# Reading a Helical Interface: A Minibinder on an ESAT-6-like Protein

The target is an ESAT-6-like protein from Ktedonobacteria, possibly one domain of a longer chain. The binder is a 64-residue helical minibinder.

Target sequence: MAEIHANTAGIQIGASRFSQQSVELGDLITAVNGTIEELQSLWKGPAAIQFADLMSEWHKDVNDIKLVLETISQKVNGAGLGYDDLDSQIQRSFRV

Starting binder sequence: MSKSELSKAAKKLLKKYKKVILQAKLLESFRKDVKKNKGDSEKIDKLISKFIKNYKKVEKKMKQ

Modelled complex:
Amino acid sequence: MAEIHANTAGIQIGASRFSQQSVELGDLITAVNGTIEELQSLWKGPAAIQFADLMSEWHKDVNDIKLVLETISQKVNGAGLGYDDLDSQIQRSFRV
Amino acid sequence: MSKSELSKAAKKLLKKYKKVILQAKLLESFRKDVKKNKGDSEKIDKLISKFIKNYKKVEKKMKQ
Repeated sequence: MAEIHANTAGIQIGASRFSQQSVELGDLITAVNGTIEELQSLWKGPAAIQFADLMSEWHKDVNDIKLVLETISQKVNGAGLGYDDLDSQIQRSFRV
Repeated sequence: MSKSELSKAAKKLLKKYKKVILQAKLLESFRKDVKKNKGDSEKIDKLISKFIKNYKKVEKKMKQ
């Protein structure tokens, strides 16, 4: 069984956590891929095509997020900025 | 990167992050419903249509 909701509940925001969130998104992608493969084997036709298109869009969005997380992590570390330098609203918003 | 640029990037990221998490939750719910109704092609057609509609609704609501 895919553990999608477990992965989403584990998302955390912290000074070193941008890189860890990128790793957790990788785990989410793996779980979603398993679900997609299971579902696509169950039916064919136009709905399967629409489903595949939406999942392709989801993958693109998640990969974009992953790249931004990695970029932010590198720039925060390189610039000497800490998680505490973020707006408190943004820090709170990343907590789930 | 400045503090202002970091804050702006994080805010934009948060919107997209919440969107993809909600869409993954919709997929999980859809998977469960399909497994419960295996063999009922009419019900599965309705479930597929509902999933596609709800996925696109989240996309529109949380568009960046």

Everything said here about structure and binding comes from computational prediction; none of it has been measured.

## The site on the target

The target presents a mostly helical surface. Its nonpolar residues include L28, V32, L39, F51, M55, W58, I65, L69 and F94, with W43 contributed by a loop. Acidic residues, among them E24, E38, D61 and D87, are scattered around them. The binder's long helix 2 supplies most of the contacts, helix 3 adds a second face, and the short helix 1 touches one end.

The starting binder is the first template. Each mutant is compared with the current template and takes its place only if it is predicted to bind better.

## Along the middle of helix 2

The first mutant is E28A+R31Q. In the template, the binder's E28 touches the target's I4, while R31 lies against M1, T35, E38 and L39 and forms a salt bridge with E38. The E28A+R31Q variant is predicted to bind the target about as well, so the template stays. A28 makes no lasting contact, but Q31 hydrogen-bonds to T35 and E38 and still covers T35 and L39. A polar side chain at position 31 can probably replace some of what the charge provided.

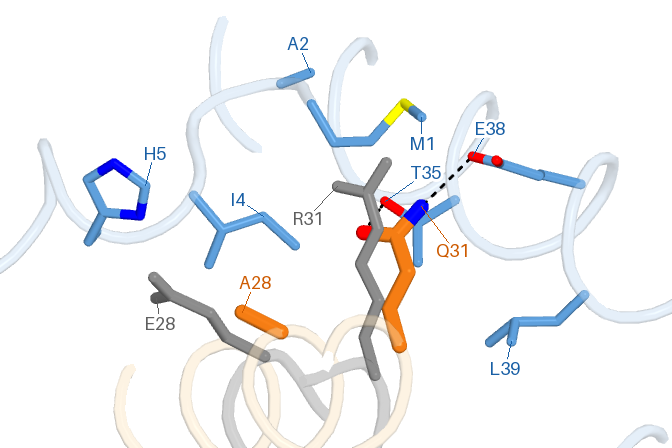
Close-up of E28A and R31Q, with the old side chains gray, the new ones orange and target residues including I4, T35, E38 and L39 blue. Here and below, any dashes link polar atoms that lie close in one sampled model; only those that persist from model to model count as bonds in the text.

Next comes K19R+A24F. K19 forms a salt bridge with the target's D61, and the small A24 rests on W58. Consider K19R+A24F, which is expected to leave binding alone; the template is unchanged. R19 keeps the salt bridge, as its like charge would suggest, while F24 turns up against L28 and V32 instead of W58. Some helix 1 contacts disappear, which may offset what the larger ring gains.

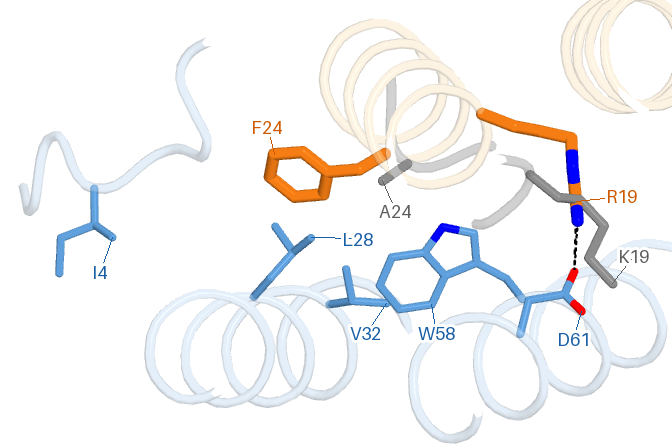
Close-up of K19R and A24F, with target residues L28, V32, W58 and D61.

Position 24 is changed again in A24L+V34N, this time alongside V34, which sits against the target's L39. With A24L+V34N applied, binding is presumably reduced, and by a wide margin, so the template is kept. The prediction settles on no reliable arrangement, so there are no new contacts to interpret. Size at position 24 is an unlikely culprit by itself, since the larger F24 is tolerated. Polar N34 facing a leucine is a plausible contributor, but the pair is not separated.

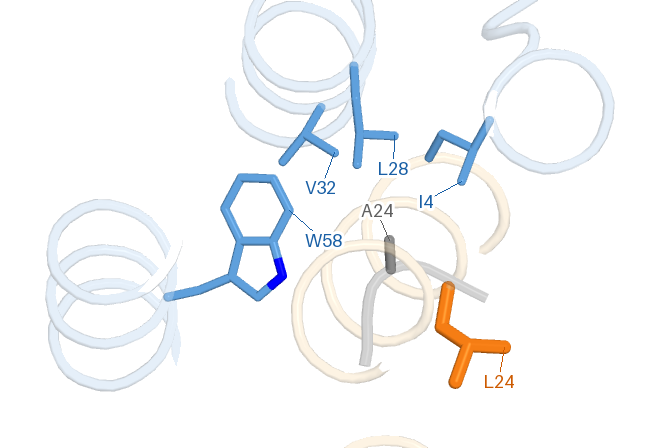
Close-up of A24L, with the variant laid onto the earlier design's pose near target residues L28, V32 and W58.

The Q23E+E28Y mutant changes Q23, which touches the target's W58, and E28, with its small contact to I4. Bottom line on Q23E+E28Y: much poorer predicted binding, and the template stands. The binder shifts on the target. E23 still touches W58 but now lies near D61, where two negative charges should repel, while Y28 reaches L28, V32 and T35. Either replacement could be responsible: Y28 gains contacts, yet it may do so only by helping to move the helix.

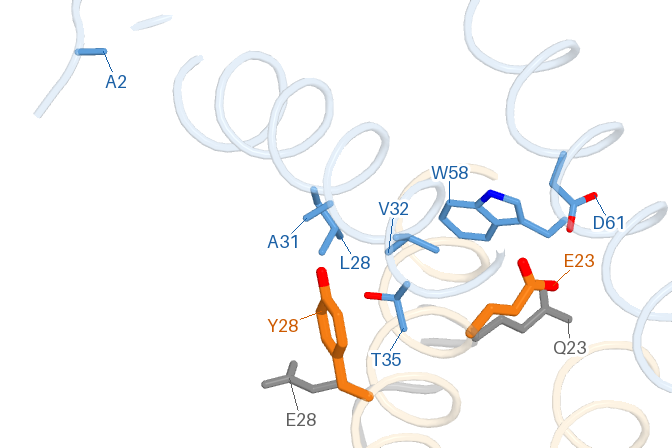
Close-up of Q23E and E28Y, with target residues L28, V32, T35, W58 and D61.

E28K+R31K returns to the first pair of positions with two lysines. It is a mutant whose predicted consequences are quickly stated: binding holds, and the template remains. K28 finds no lasting partner on the target. K31 keeps the salt bridge with E38 and the contacts to T35 and L39, as a residue of the same charge plausibly would.

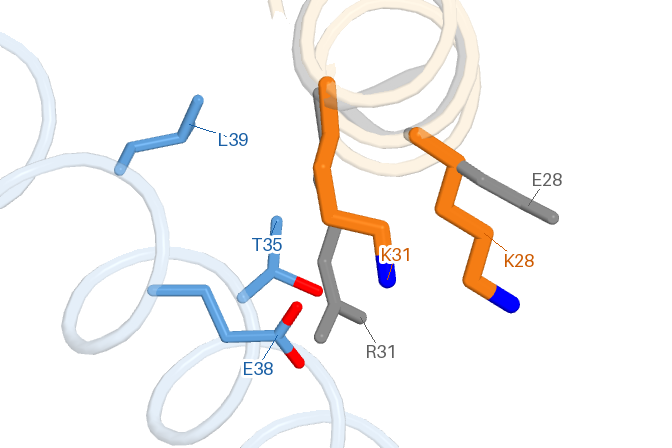
Close-up of E28K and R31K, with the old binder laid onto the new pose and target residues T35, E38 and L39.

## From the start of helix 2 across to helix 3

A9V+E28L pairs a residue near the start of helix 2 with the familiar position 28. A9 sits on the target's I72, and E28 on I4. Verdict on the A9V+E28L variant: a predicted equivalent binder, which does not displace the template. V9 stays on I72, and L28 makes only a marginal contact with T35. Leucine's extra nonpolar surface probably has too little to press against here to matter.

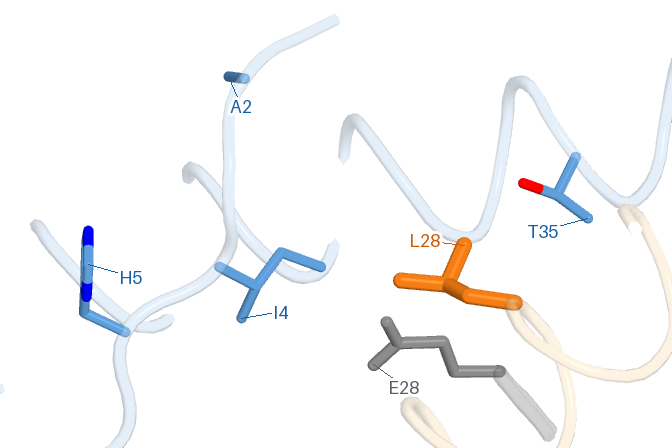
Close-up of E28L, with target residues I4 and T35 among those drawn.

Two tyrosines change in Y17V+Y55F. Y17 covers the target's I11, L25 and I65; Y55, on helix 3, packs against L54, M55 and W58 and hydrogen-bonds through its side chain to the backbone of L54 and W58. The Y17V+Y55F variant is predicted to bind about as well, and the template carries on. V17 keeps only I65, while F55 holds all three packing contacts without the hydrogen bonds. The aromatic ring at position 55 is probably worth more than its hydroxyl group.

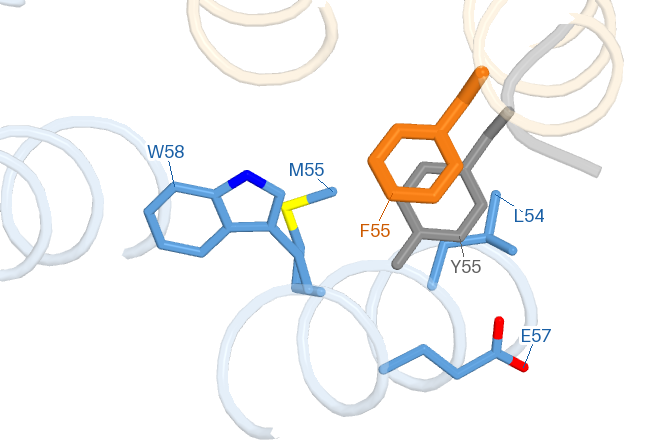
Close-up of Y55F, with target residues L54, M55 and W58.

L13A+E28D trims a leucine that touches the target's I65, V68, L69 and F94, and shortens E28. Consider L13A+E28D, which is predicted to leave binding much as it was, so the template does not change. A13 retains only V68, and D28 merely grazes I4. The contacts alone would suggest a cost, and they do not explain why none appears.

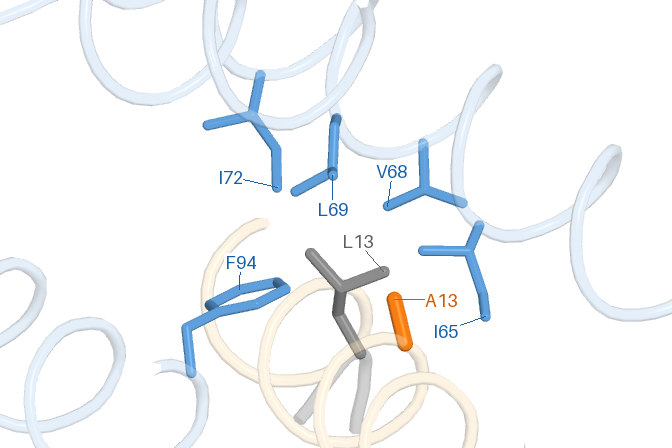
Close-up of L13A, with target residues I65, V68, L69 and F94.

L13E+L27I puts a charge at that same position 13 and reshapes L27, which packs among the target's V32, T35, F51 and M55. With L13E+L27I applied, binding is presumably reduced, and the template is retained. E13 touches only V68, and I27 loses F51. Since L13A is tolerated, the negative charge in a nonpolar patch is a likelier problem than lost size at position 13, though I27 may share the blame.

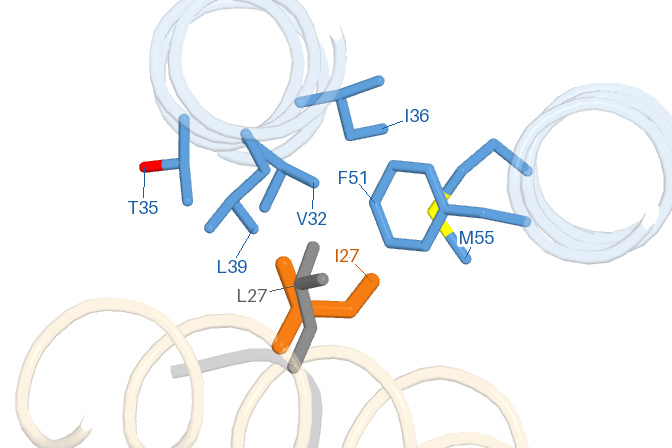
Close-up of L27I, with target residues V32, T35, F51 and M55.

In L14K+V34I, L14 begins against the target's S93 and F94, and V34 against L39. Bottom line on L14K+V34I: predicted binding is unaffected, and the template stays in place. K14 keeps S93 but not F94, and I34 remains on L39. Isoleucine preserves the nonpolar character of position 34, which probably helps it fit.

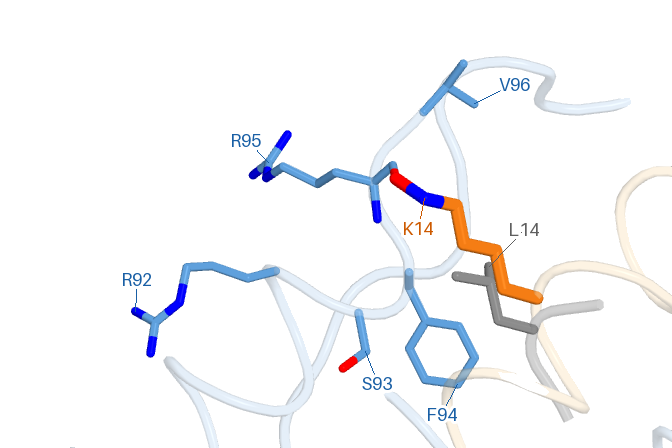
Close-up of L14K, with target residues S93 and F94 among those drawn.

K11R+F51G joins opposite ends of the interface. K11 only brushes the target's I90, whereas the binder's F51, on helix 3, packs against the target's own F51 and M55. The predicted consequence of K11R+F51G is that binding worsens, and the template is kept. R11 gains a salt bridge with D87 and settles on I90, but G51 touches nothing steadily, and the binder's L27 loses V32 and T35. Removing a large aromatic side chain is the likelier cause, although the pair is not split.

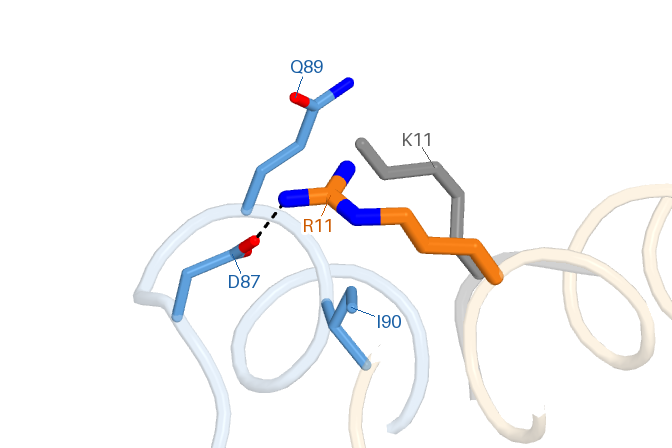
Close-up of K11R, with target residues D87 and I90.

## Helix 1 and the centre of helix 2

L6K+K35R starts on helix 1, where L6 touches the target's V76, L81 and L86. K35, late in helix 2, forms a salt bridge with E38. Verdict on the L6K+K35R variant: a predicted improved binder, and it becomes the new template. K6 leaves the nonpolar cluster and lies against D87, while R35 keeps its salt bridge. Positive charge near D87 may help, but which replacement matters more is unknown.

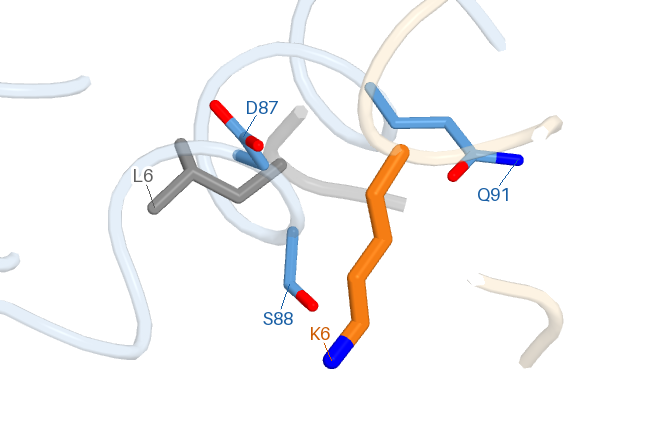
Close-up of L6K, with the old binder laid onto the new pose and target residues D87 and Q91.

K25H+F30E is built on this updated template. K25 has no lasting target contact; F30 packs against the target's L39, W43 and F51. The K25H+F30E variant is predicted to bind far worse, so the template is unchanged. The binder adopts a different pose in which H25 still touches nothing steadily and E30 lies against R17. A charged side chain is probably a poor substitute for an aromatic one in that nonpolar pocket.

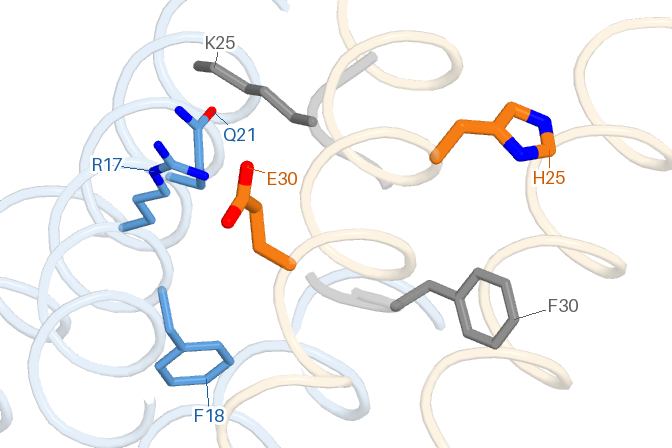
Close-up of K25H and F30E, with the old binder laid onto the new pose and target residues R17, F18 and Q21.

V20I+R31W alters the centre of helix 2. V20 packs against the target's W58, D61, V62 and I65, and its backbone hydrogen-bonds to W58; R31 lies on T35, E38 and L39. Consider V20I+R31W, which is predicted to worsen binding, leaving the template as it is. I20 keeps the backbone hydrogen bond and gains L25, but no longer packs on W58. W31 touches the same three residues as R31. Losing the positive charge at position 31 is not a sufficient reason, because R31Q is tolerated; the contacts leave the cause open.

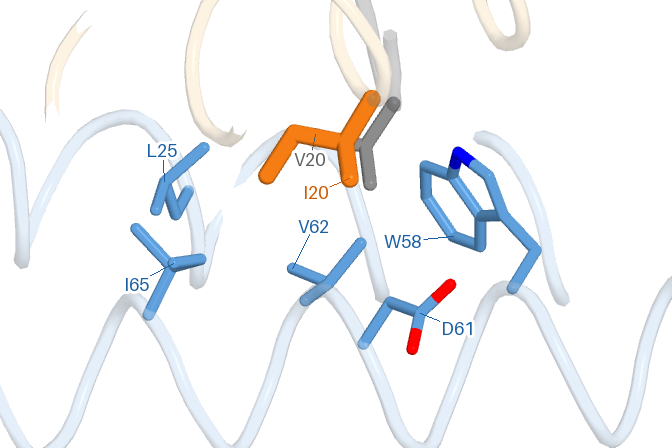
Close-up of V20I, with target residues L25, W58, D61, V62 and I65.

K12W+Q23S changes K12, which has no lasting target contact, and Q23, which rests on W58. With K12W+Q23S applied, predicted binding is reduced, and the template holds its place. W12 finds no steady partner either, and S23 only just reaches W58. The shorter serine probably covers that tryptophan less well, but W12 cannot be ruled out as a cause.

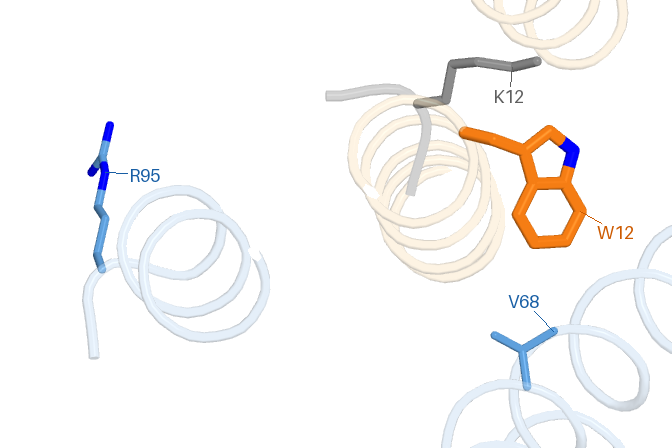
Close-up of K12W, with target residues V68 and R95.

## Where helices 2 and 3 meet the target

L27R+I52T returns to L27, set among the target's V32, T35, F51 and M55, and adds helix 3's I52, which touches Q50 and L54. Bottom line on L27R+I52T: much poorer predicted binding, with the template retained. No dependable arrangement emerges, so new contacts cannot be read. A positive charge placed among mostly nonpolar neighbours is the likelier reason, though I52T comes with it.

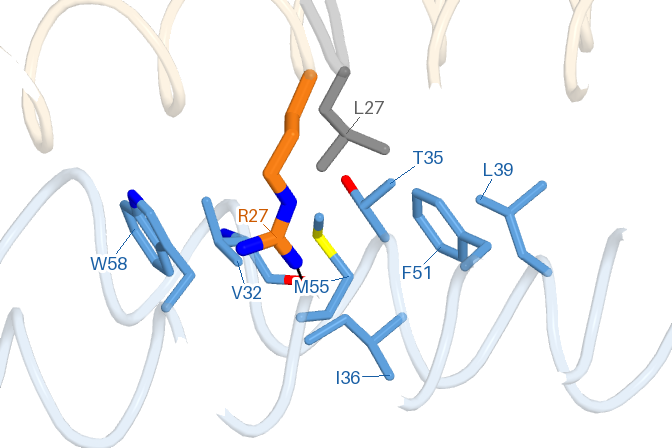
Close-up of L27R, with target residues V32, T35, F51 and M55.

M1L+E59S works at the binder's two ends. M1 touches the target's Q91, while E59 sits near E57 and D61, all three negatively charged. The prediction for M1L+E59S is that binding holds, and the template does not change. L1 loses its contact, and S59 only skims E57. Relieving the repulsion might be expected to help, but any benefit is too small to show in this pair.

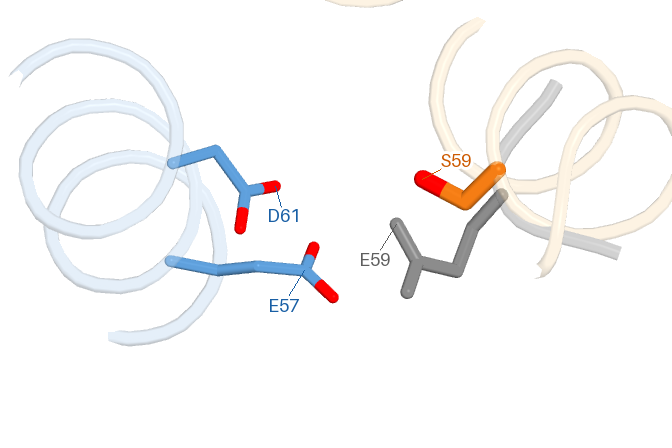
Close-up of E59S, with target residues E57 and D61.

Y17R+I48F revisits position 17, where Y17 packs on the target's L25 and I65, and changes I48 on helix 3, which sits on W43 and A47. Verdict on the Y17R+I48F variant: a predicted improved binder, which replaces the template. The side chain of R17 hydrogen-bonds to the backbone of Q21, packs on Q21 and L25, and forms a salt bridge with E24. F48 keeps W43 and A47 and adds F51. New charge pairing and a larger aromatic surface both plausibly contribute, and the pair does not divide the credit.

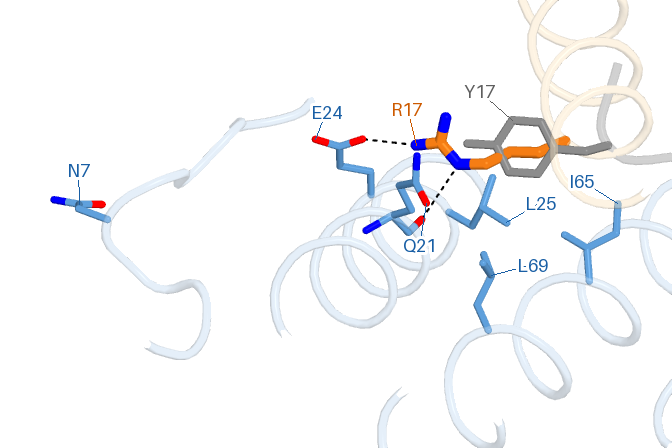
Close-up of Y17R, with target residues Q21, E24, L25 and I65.

## The finished design

The overall best design is this latest template. It carries L6K, Y17R, K35R and I48F, and it is predicted to bind better than the starting binder.

Final binder sequence: MSKSEKSKAAKKLLKKRKKVILQAKLLESFRKDVRKNKGDSEKIDKLFSKFIKNYKKVEKKMKQ

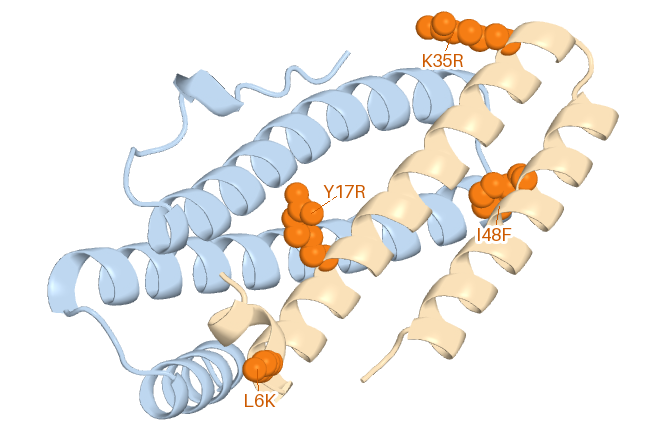
The whole final complex, with the target pale blue, the binder pale orange and the side chains that differ from the start shown as orange spheres.

## What this target wants from a binder

The predictions favor a nonpolar core with positive charge placed around it. The binder's L27, F30 and F51 face the target's V32, L39, W43, F51 and M55. Every replacement tried at these three positions belongs to a mutant predicted to bind worse, most severely when a charge enters at 27 or 30. Each arrives with a partner, so the evidence is consistent rather than conclusive. Position 48 appears to suit a large aromatic residue, and position 55 keeps its value as phenylalanine.

Around that core, basic residues suit the acidic neighbours: K19 or R19 beside D61, R35 beside E38, and R17 beside E24. Position 31 accepts arginine, lysine or glutamine, while tryptophan appears only in a weaker mutant. Lysine at position 6 belongs to an improved pair, but in the final design it has no listed contact of its own, so its role is uncertain.

Some positions are forgiving. Position 28 tolerates alanine, lysine, leucine and aspartate, with tyrosine the doubtful case. Position 13 accepts alanine, but glutamate appears in a weaker mutant. Position 34 accepts isoleucine, while asparagine appears in a failed pair. Q23 is best left alone, since both of its replacements belong to weaker mutants.

The main things to avoid are charges in the nonpolar core, the loss of large side chains there, and added negative charge near D61. Counting contacts is not enough: some mutants lose several without a predicted penalty, and others gain them and still fare worse.